Engineer: What surface does this nanobody cover on its target, the DUF3617 family protein from Sedimenticola?

Target: MLYHLTLTTILLLLSVASHAEGIKLTPGKWQIEVTSSMSMMPQPIIKKLEECITADQLSPAELMKDTGSCKVSDINSSGNKLSWKMICKHHGGEMAGSGQFTSQGSQMNGQMEMAMDLSGQKLTILNKWSGKRMGPCN

Starting nanobody: EVQLVESGGGLVQPGGSLRLSCTASGMANFKLNMGWYRQAPGNQRELAATIIGGDQIFYADSVKGRFTISRDKNTVYLQMNSLKPEDTAVYYCHLLGEINPFFTFLYWGQGTQVTVSS

Structure prediction before any mutation:
């Protein structure tokens, strides 16, 4: 009498568990501004770029896959927001930090903050980006 | 793997000159910033000179007019003239590099010792 409902519920739960750890993006031509700040630098570095984004999803794993030196953890996705932690090991030390990303239709915002201990001196880097979709790619 | 290899440090008398170099390897495509920081014994690491965005140059006030930073492809140079005992430090190459269009990352060299003493 109730067995068909339980089978349907189990299938629906399994379907939800298959989603990637990421956030959806609208493909298209994006204008993106990236600001990089470092605690010992006199001013931030601002880069403006225009990109054709063909992917419909962004994940911390995709951002970091080609570093070889960073490991991502504590990935959380809720609605249009994504957050994660990361540890990167390079010649000269270890940097630890976190990131967050938000996508709202034709707008995106994100940031990553990293810190390194240089013999009791804390070095911090903040990378921020914001983007606006301008239309389809040409 | 990204690597920064510094050279050119050494012992020099006050008023002398040294030329540091740093070569970057293992970076995919783009470099946003290359330059030099220094750390004297017992002090914190501080900026000496840097090239930002490929062509904007900054110097610490303590080295202006004496140090000249330049870049040729993946190599950054620091010409240090009129050296003073206060310039004694480990000089670290740094690179602010792009892994992809959305993410930049900071790399450090191992450092090269500069000693200015009589």
């Amino acid at each position: 009498m109730l067995y068909h409902l339980t089978l349907t519920t189990i299938l629906l739960l399994l379907s939800v568990a298959s989603h990637a750890e990421g956030i959806k993006l609208t493909p298209g031509k994006w204008q993106i501004e990236v600001t990089s700040s470092m605690s010992m630098m006199p001013q931030p570095i601002i880069k403006k770029l225009e990109e054709c984004i063909t992917a419909d999803q962004l994940s911390p794993a995709e951002l970091m896959k080609d570093t070889g030196s960073c490991k991502v953890s504590d990935i959380n996705s809720s609605g249009n927001k994504l957050s994660w932690k990361m540890i990167c090991k390079h010649h000269g030390g270890e940097m630890a930090g976190s990131g967050q990303f938000t996508s709202q239709g034709s707008q995106m915002n994100g940031q990553m903050e990293m810190a390194m201990d240089l013999s009791g001196q804390k070095l911090t880097i903040l990378n921020k980006w914001s983007g606006k979709r301008m239309g389809p790619c040409n | 793997e990204v690597q920064l290899v510094e050279s050119g440090g050494g012992l020099v008398q006050p008023g002398g000159s040294l030329r540091l170099s740093c070569t970057a390897s293992g970076m995919a495509n783009f470099k946003l910033n290359m330059g030099w920081y220094r750390q004297a014994p017992g002090n914190q690491r501080e900026l000496a000179a840097t090239i930002i965005g490929g062509d904007q140059i900054f110097y610490a006030d303590s080295v202006k007019g004496r140090f000249t930073i330049s870049r040729d492809k993946n190599t950054v140079y620091l010409q240090m003239n009129s050296l003073k005992p206060e310039d004694t430090a480990v000089y670290y190459c740094h690179l602010l590099g792009e892994i992809n269009p959305f993410f930049t990352f900071l790399y450090w060299g191992q450092g090269t010792q500069v000693t200015v003493s009589s």

Analyst: It covers methionine-rich strands, neighboring loops and part of a helix, using CDR3 along with the framework and other CDRs. All structures and binding effects here are model predictions, not experimental findings. Numbering runs sequentially along each chain.

Engineer: What happens in CDR3 with tyrosine in place of both Asn100 and Pro101, and glutamate in place of Phe103?

Analyst: The variant is predicted to be neutral, so the parent sequence stays. Glu103 trades packing against target Met64 and Met112 for a salt bridge to Lys47, while the tyrosines hydrogen-bond to target Glu51 and the Glu62 backbone. The binder shifts, and gains may offset losses.

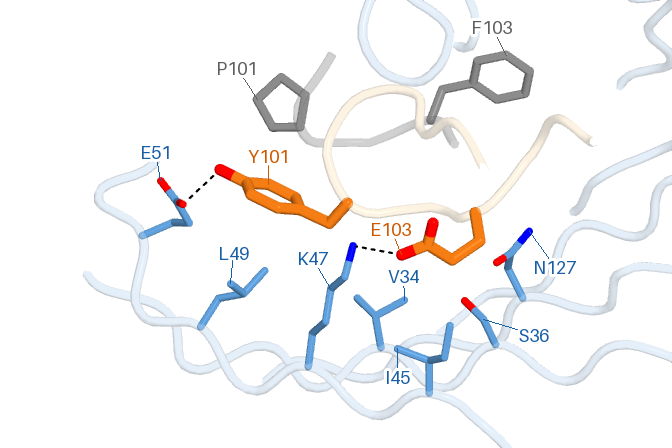
Glutamate in place of Phe103 and tyrosine in place of Pro101 near target Lys47 and Glu51, with the old binder overlaid on the new pose (old side chains gray, new orange, target blue). Here and below, any dashes link polar atoms that lie close in one sampled model; the discussion ignores those that don't recur across predictions.

Engineer: And valine in place of Ile99?

Analyst: Predicted affinity is about the same, and the swap is dropped. This smaller branched CDR3 residue still meets target Thr67 and adds Asp66, apparently doing a similar job.

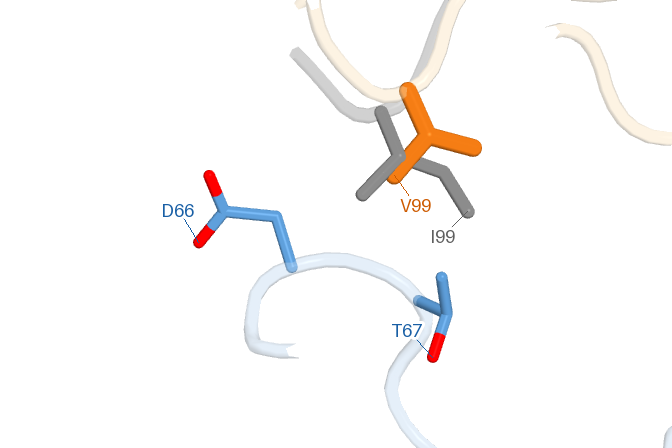
Valine in place of Ile99, beside target Asp66 and Thr67.

Engineer: What about leucine in place of Asn100 and methionine in place of Phe103?

Analyst: Predicted affinity is lower. Methionine keeps the contacts with target Met64 and Met112, but leucine's side chain cannot hydrogen-bond to the target's Leu63 backbone. That loss may contribute.

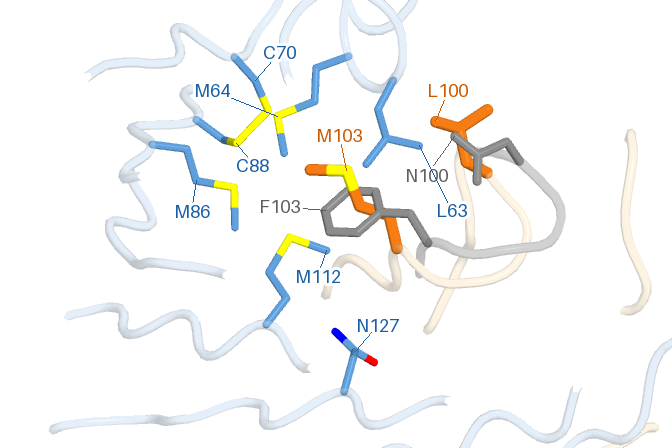
Leucine in place of Asn100 and methionine in place of Phe103, near target Leu63, Met64 and Met112.

Engineer: Tyrosine in place of Gln56, serine in place of Phe58 and methionine in place of Phe102?

Analyst: Together they are predicted to be deleterious. Phe102 in CDR3 nestles among target Ile32, Leu63, Met108 and Trp129, whereas methionine retains only Trp129. In CDR2, Ser58 gives up target Pro42 and Gln43, and Tyr56 finds no lasting partner. Lost packing is the likely cost.

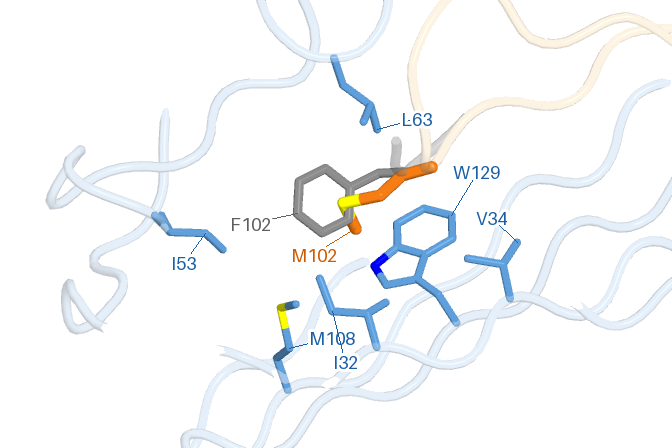
Methionine in place of Phe102, with target Ile32, Leu63, Met108 and Trp129.

Engineer: How does phenylalanine in place of Leu106 fare?

Analyst: It is predicted to be neutral. The ring meets the same target residues from CDR3, Met38, Leu123 and Ile125, so extra bulk seems to add little.

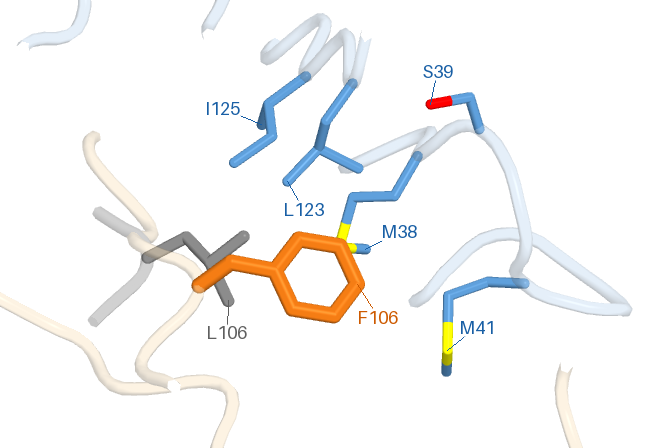
Phenylalanine in place of Leu106, near target Met38, Leu123 and Ile125.

Engineer: Leucine in place of Phe58, with valine in place of Pro101?

Analyst: Predicted affinity hardly changes. Leu58 keeps target Pro42 but loses Gln43, while Val101 adds target Leu49, plausibly an even trade.

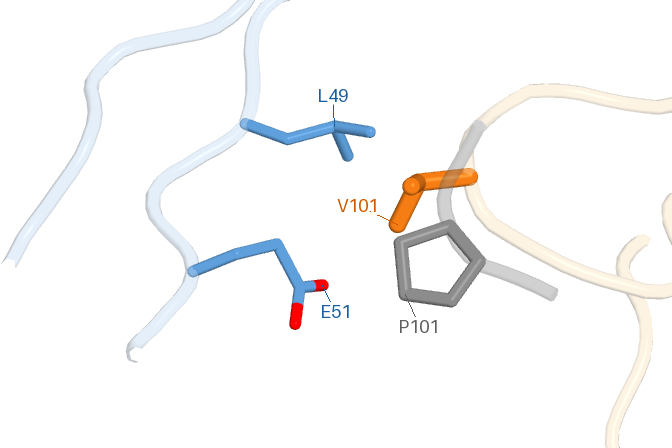
Valine in place of Pro101, beside target Leu49 and Glu51.

Engineer: And glycine in place of Tyr107?

Analyst: This is also predicted to be neutral. The end of CDR3 loses its ring against target His90, suggesting that contact is dispensable.

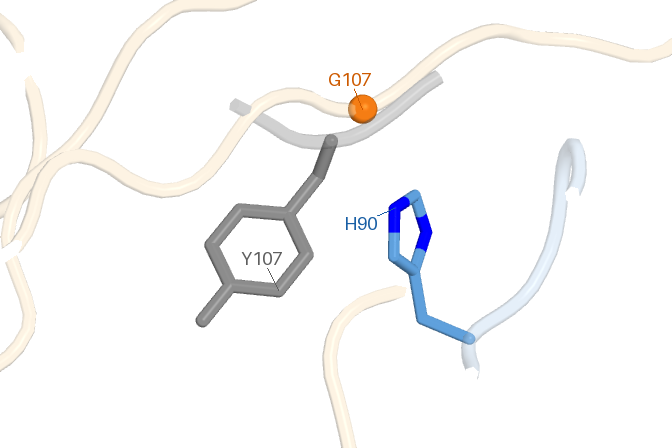
Glycine in place of Tyr107, near target His90.

Engineer: What about lysine in place of Leu32, asparagine in place of Phe102 and tyrosine in place of Phe103?

Analyst: The set is predicted to be deleterious, so the start remains the parent sequence. Lys32 in CDR1 makes no stable contact, and Tyr103 exchanges target Met64 for Thr67. Asn102 retains only target Leu63, probably being too small and polar for that hydrophobic patch.

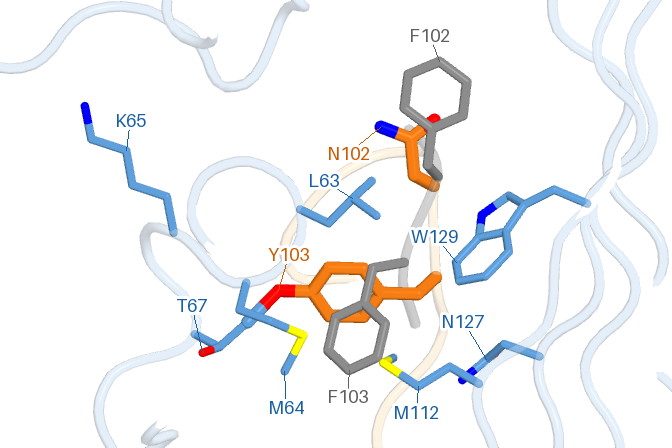
Asparagine in place of Phe102 and tyrosine in place of Phe103, near target Leu63, Thr67 and Trp129.

Engineer: Leucine in place of Glu98?

Analyst: Predicted affinity is higher, and this becomes the parent sequence. CDR3 loses a salt bridge to target Lys47, and leucine only grazes the target, so its own contacts don't explain the gain. New packing elsewhere may help, including binder Leu32 against target Ile45 and binder Pro101 against target Ile32.

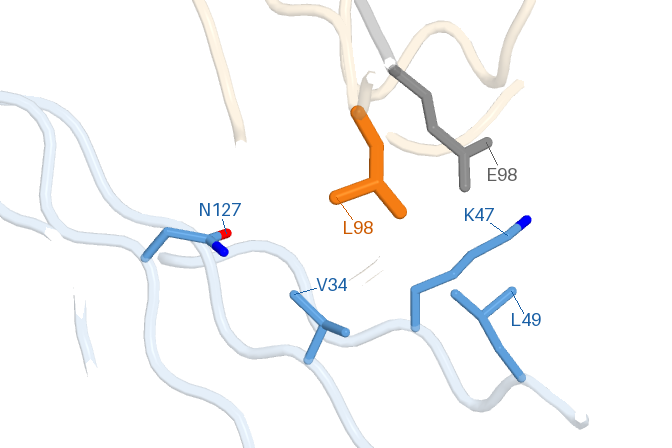
Leucine in place of Glu98, near target Val34, Lys47, Leu49 and Asn127.

Engineer: Aspartate in place of Gly53, with serine in place of Leu106?

Analyst: The pair is predicted to be beneficial, and both carry forward. Where glycine has no steady partner, Asp53 forms a salt bridge from CDR2 to target Lys47. Ser106 keeps target Ile125 but loses Met38, Leu123 and a backbone hydrogen bond to His90. The charge pairing may outweigh those losses, though neither swap appears alone.

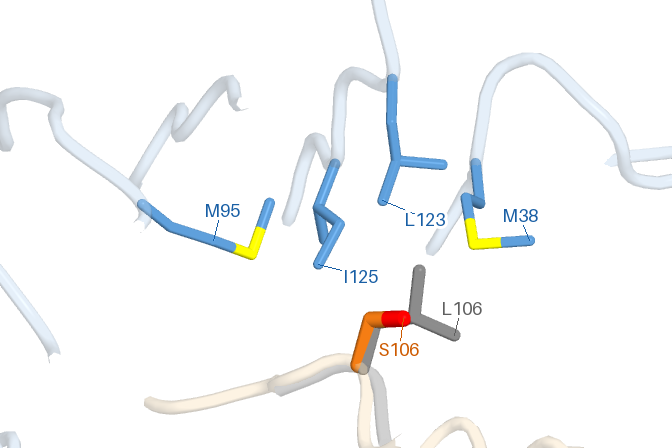
Serine in place of Leu106, near target Met38, Leu123 and Ile125.

Engineer: What about alanine in place of Asn33, tyrosine in place of Ile52 and methionine in place of Phe105?

Analyst: Predicted affinity is higher, so all three join the parent sequence. Ile52 touches only target Ile45, whereas tyrosine also covers Met41, Pro42 and Gln43 and hydrogen-bonds to the Gln43 backbone. Ala33 in CDR1 loses target Ile45, and Met105 keeps target His90 and Met114 but loses Cys88 and Met95. CDR2's broader contact could explain the gain, but credit belongs to the set.

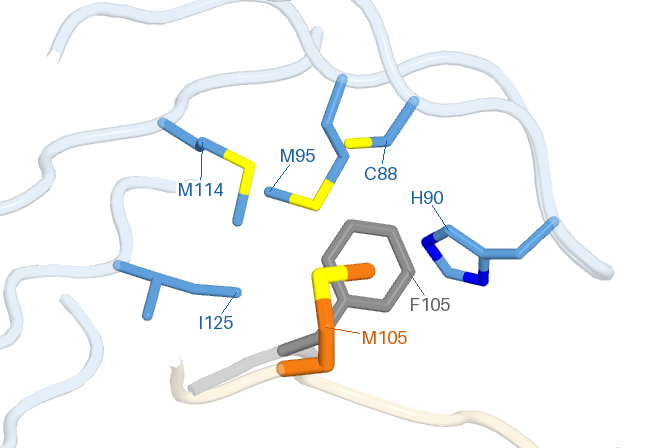
Methionine in place of Phe105, near target Cys88, His90, Met95 and Met114.

Engineer: Leucine in place of both Phe58 and Phe102?

Analyst: Predicted affinity is much lower. The binder shifts, Leu58 moves to target Met40, and Leu102 loses target Ile32 and Met108. Because Leu58 appears in an earlier neutral variant, suspicion falls mainly on losing the ring at 102.

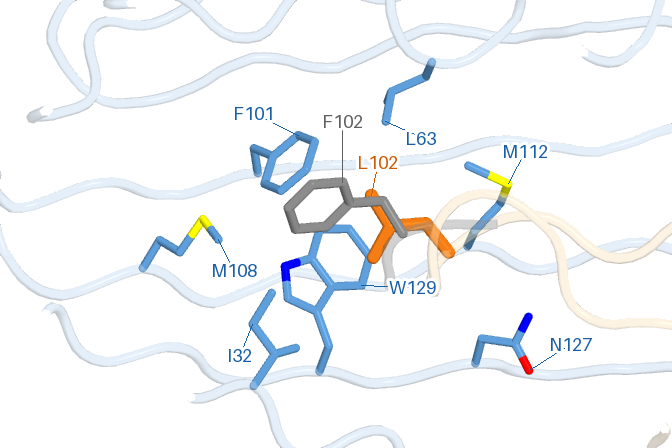
Leucine in place of Phe102, among target Ile32, Leu63, Phe101, Met108 and Trp129.

Engineer: Phenylalanine in place of Leu96, with methionine in place of Phe103?

Analyst: They are predicted to be neutral and are not kept. Phe96 in CDR3 reaches beyond target Met41 to residues including Met38 and Ile125, while Met103 loses target Met64 and Cys70. The changes may cancel.

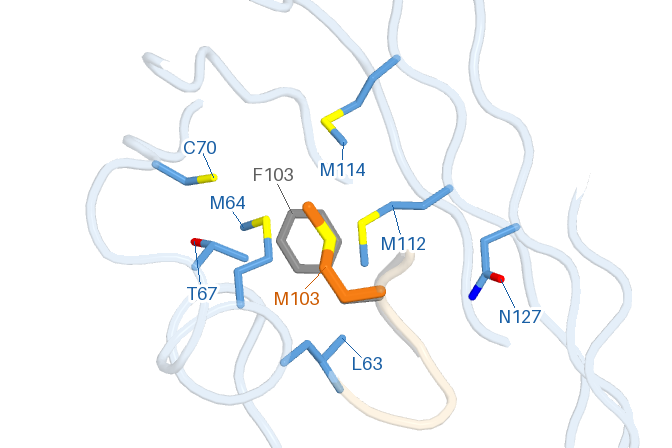
Methionine in place of Phe103, near target Met64, Thr67, Cys70, Met112 and Met114.

Engineer: Isoleucine in place of Leu32, with phenylalanine in place of Tyr52?

Analyst: This variant is predicted to be strongly deleterious. Phe52 lacks the hydroxyl, and the hydrogen bond to the target's Gln43 backbone disappears. Both residues leave target Ile45 as the binder repositions. That bond may help set the pose, although isoleucine's different branching could also matter.

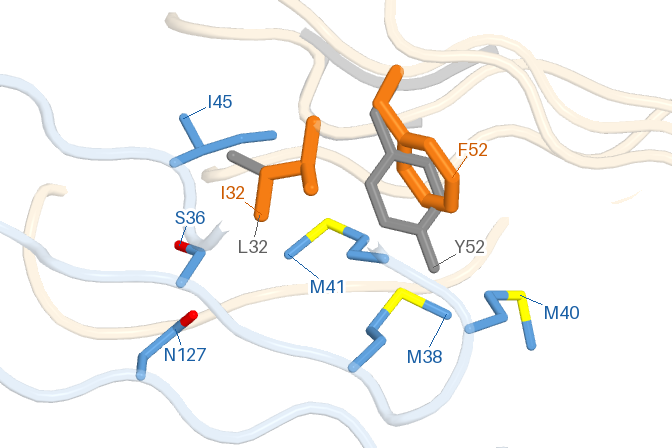
Isoleucine in place of Leu32 and phenylalanine in place of Tyr52 near target Ser36, Met40, Met41 and Ile45, with the old binder overlaid on the new pose.

Engineer: And tyrosine in place of Phe103, with methionine in place of Ser106?

Analyst: Predicted affinity is lower, so the parent sequence stands. Tyr103 adds target Cys88, and Met106 trades target Ile125 for Met38 and Leu123. However, binder Tyr52 loses its hydrogen bond to target Gln43. That loss, or a hydroxyl in largely nonpolar surroundings, may outweigh the added packing.

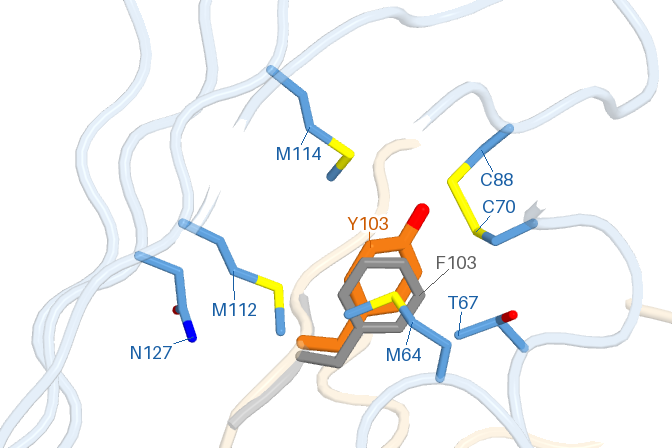
Tyrosine in place of Phe103, near target Met64, Cys70, Cys88 and Met112.

Engineer: Which design is best overall?

Analyst: The one carrying Ala33, Tyr52, Asp53, Leu98, Met105 and Ser106, whose predicted affinity is much higher than the starting nanobody's. Its interface is confidently modelled.

Final nanobody: EVQLVESGGGLVQPGGSLRLSCTASGMANFKLAMGWYRQAPGNQRELAATIYDGDQIFYADSVKGRFTISRDKNTVYLQMNSLKPEDTAVYYCHLLGLINPFFTMSYWGQGTQVTVSS

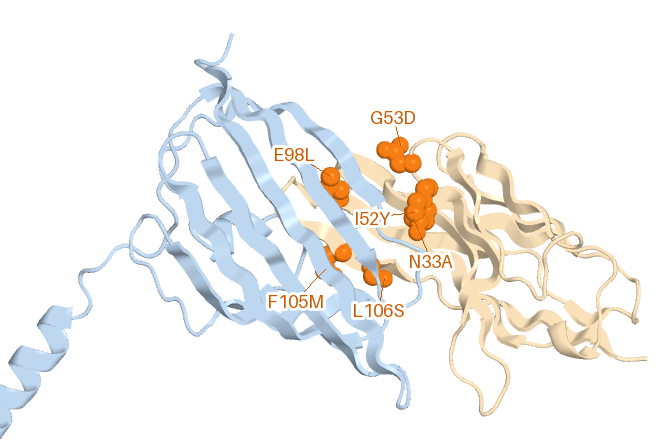
The final complex, with the target pale blue, the binder pale orange and side chains that differ from the start as orange spheres.

Engineer: What does this target want from a binder?

Analyst: The predictions favor phenylalanine at binder position 102, against the hydrophobic patch around target Leu63 and Trp129. In CDR2 they favor tyrosine at 52 along the target's Met41 to Gln43 loop, and aspartate at 53 opposite target Lys47. These preferences are inferred from combined swaps, and only the advantage of leucine over glutamate at 98 is isolated.

The modelled interface also rests on binder Phe103 among target methionines, Thr104 hydrogen-bonding to target Ser36 and Asn127, and framework Tyr37, Arg45 and Trp108 around target Met40. Bulk seems unnecessary at binder positions 106 and 107. The predictions disfavor combinations that shrink Phe102, remove the hydroxyl from Tyr52 or add one to Phe103.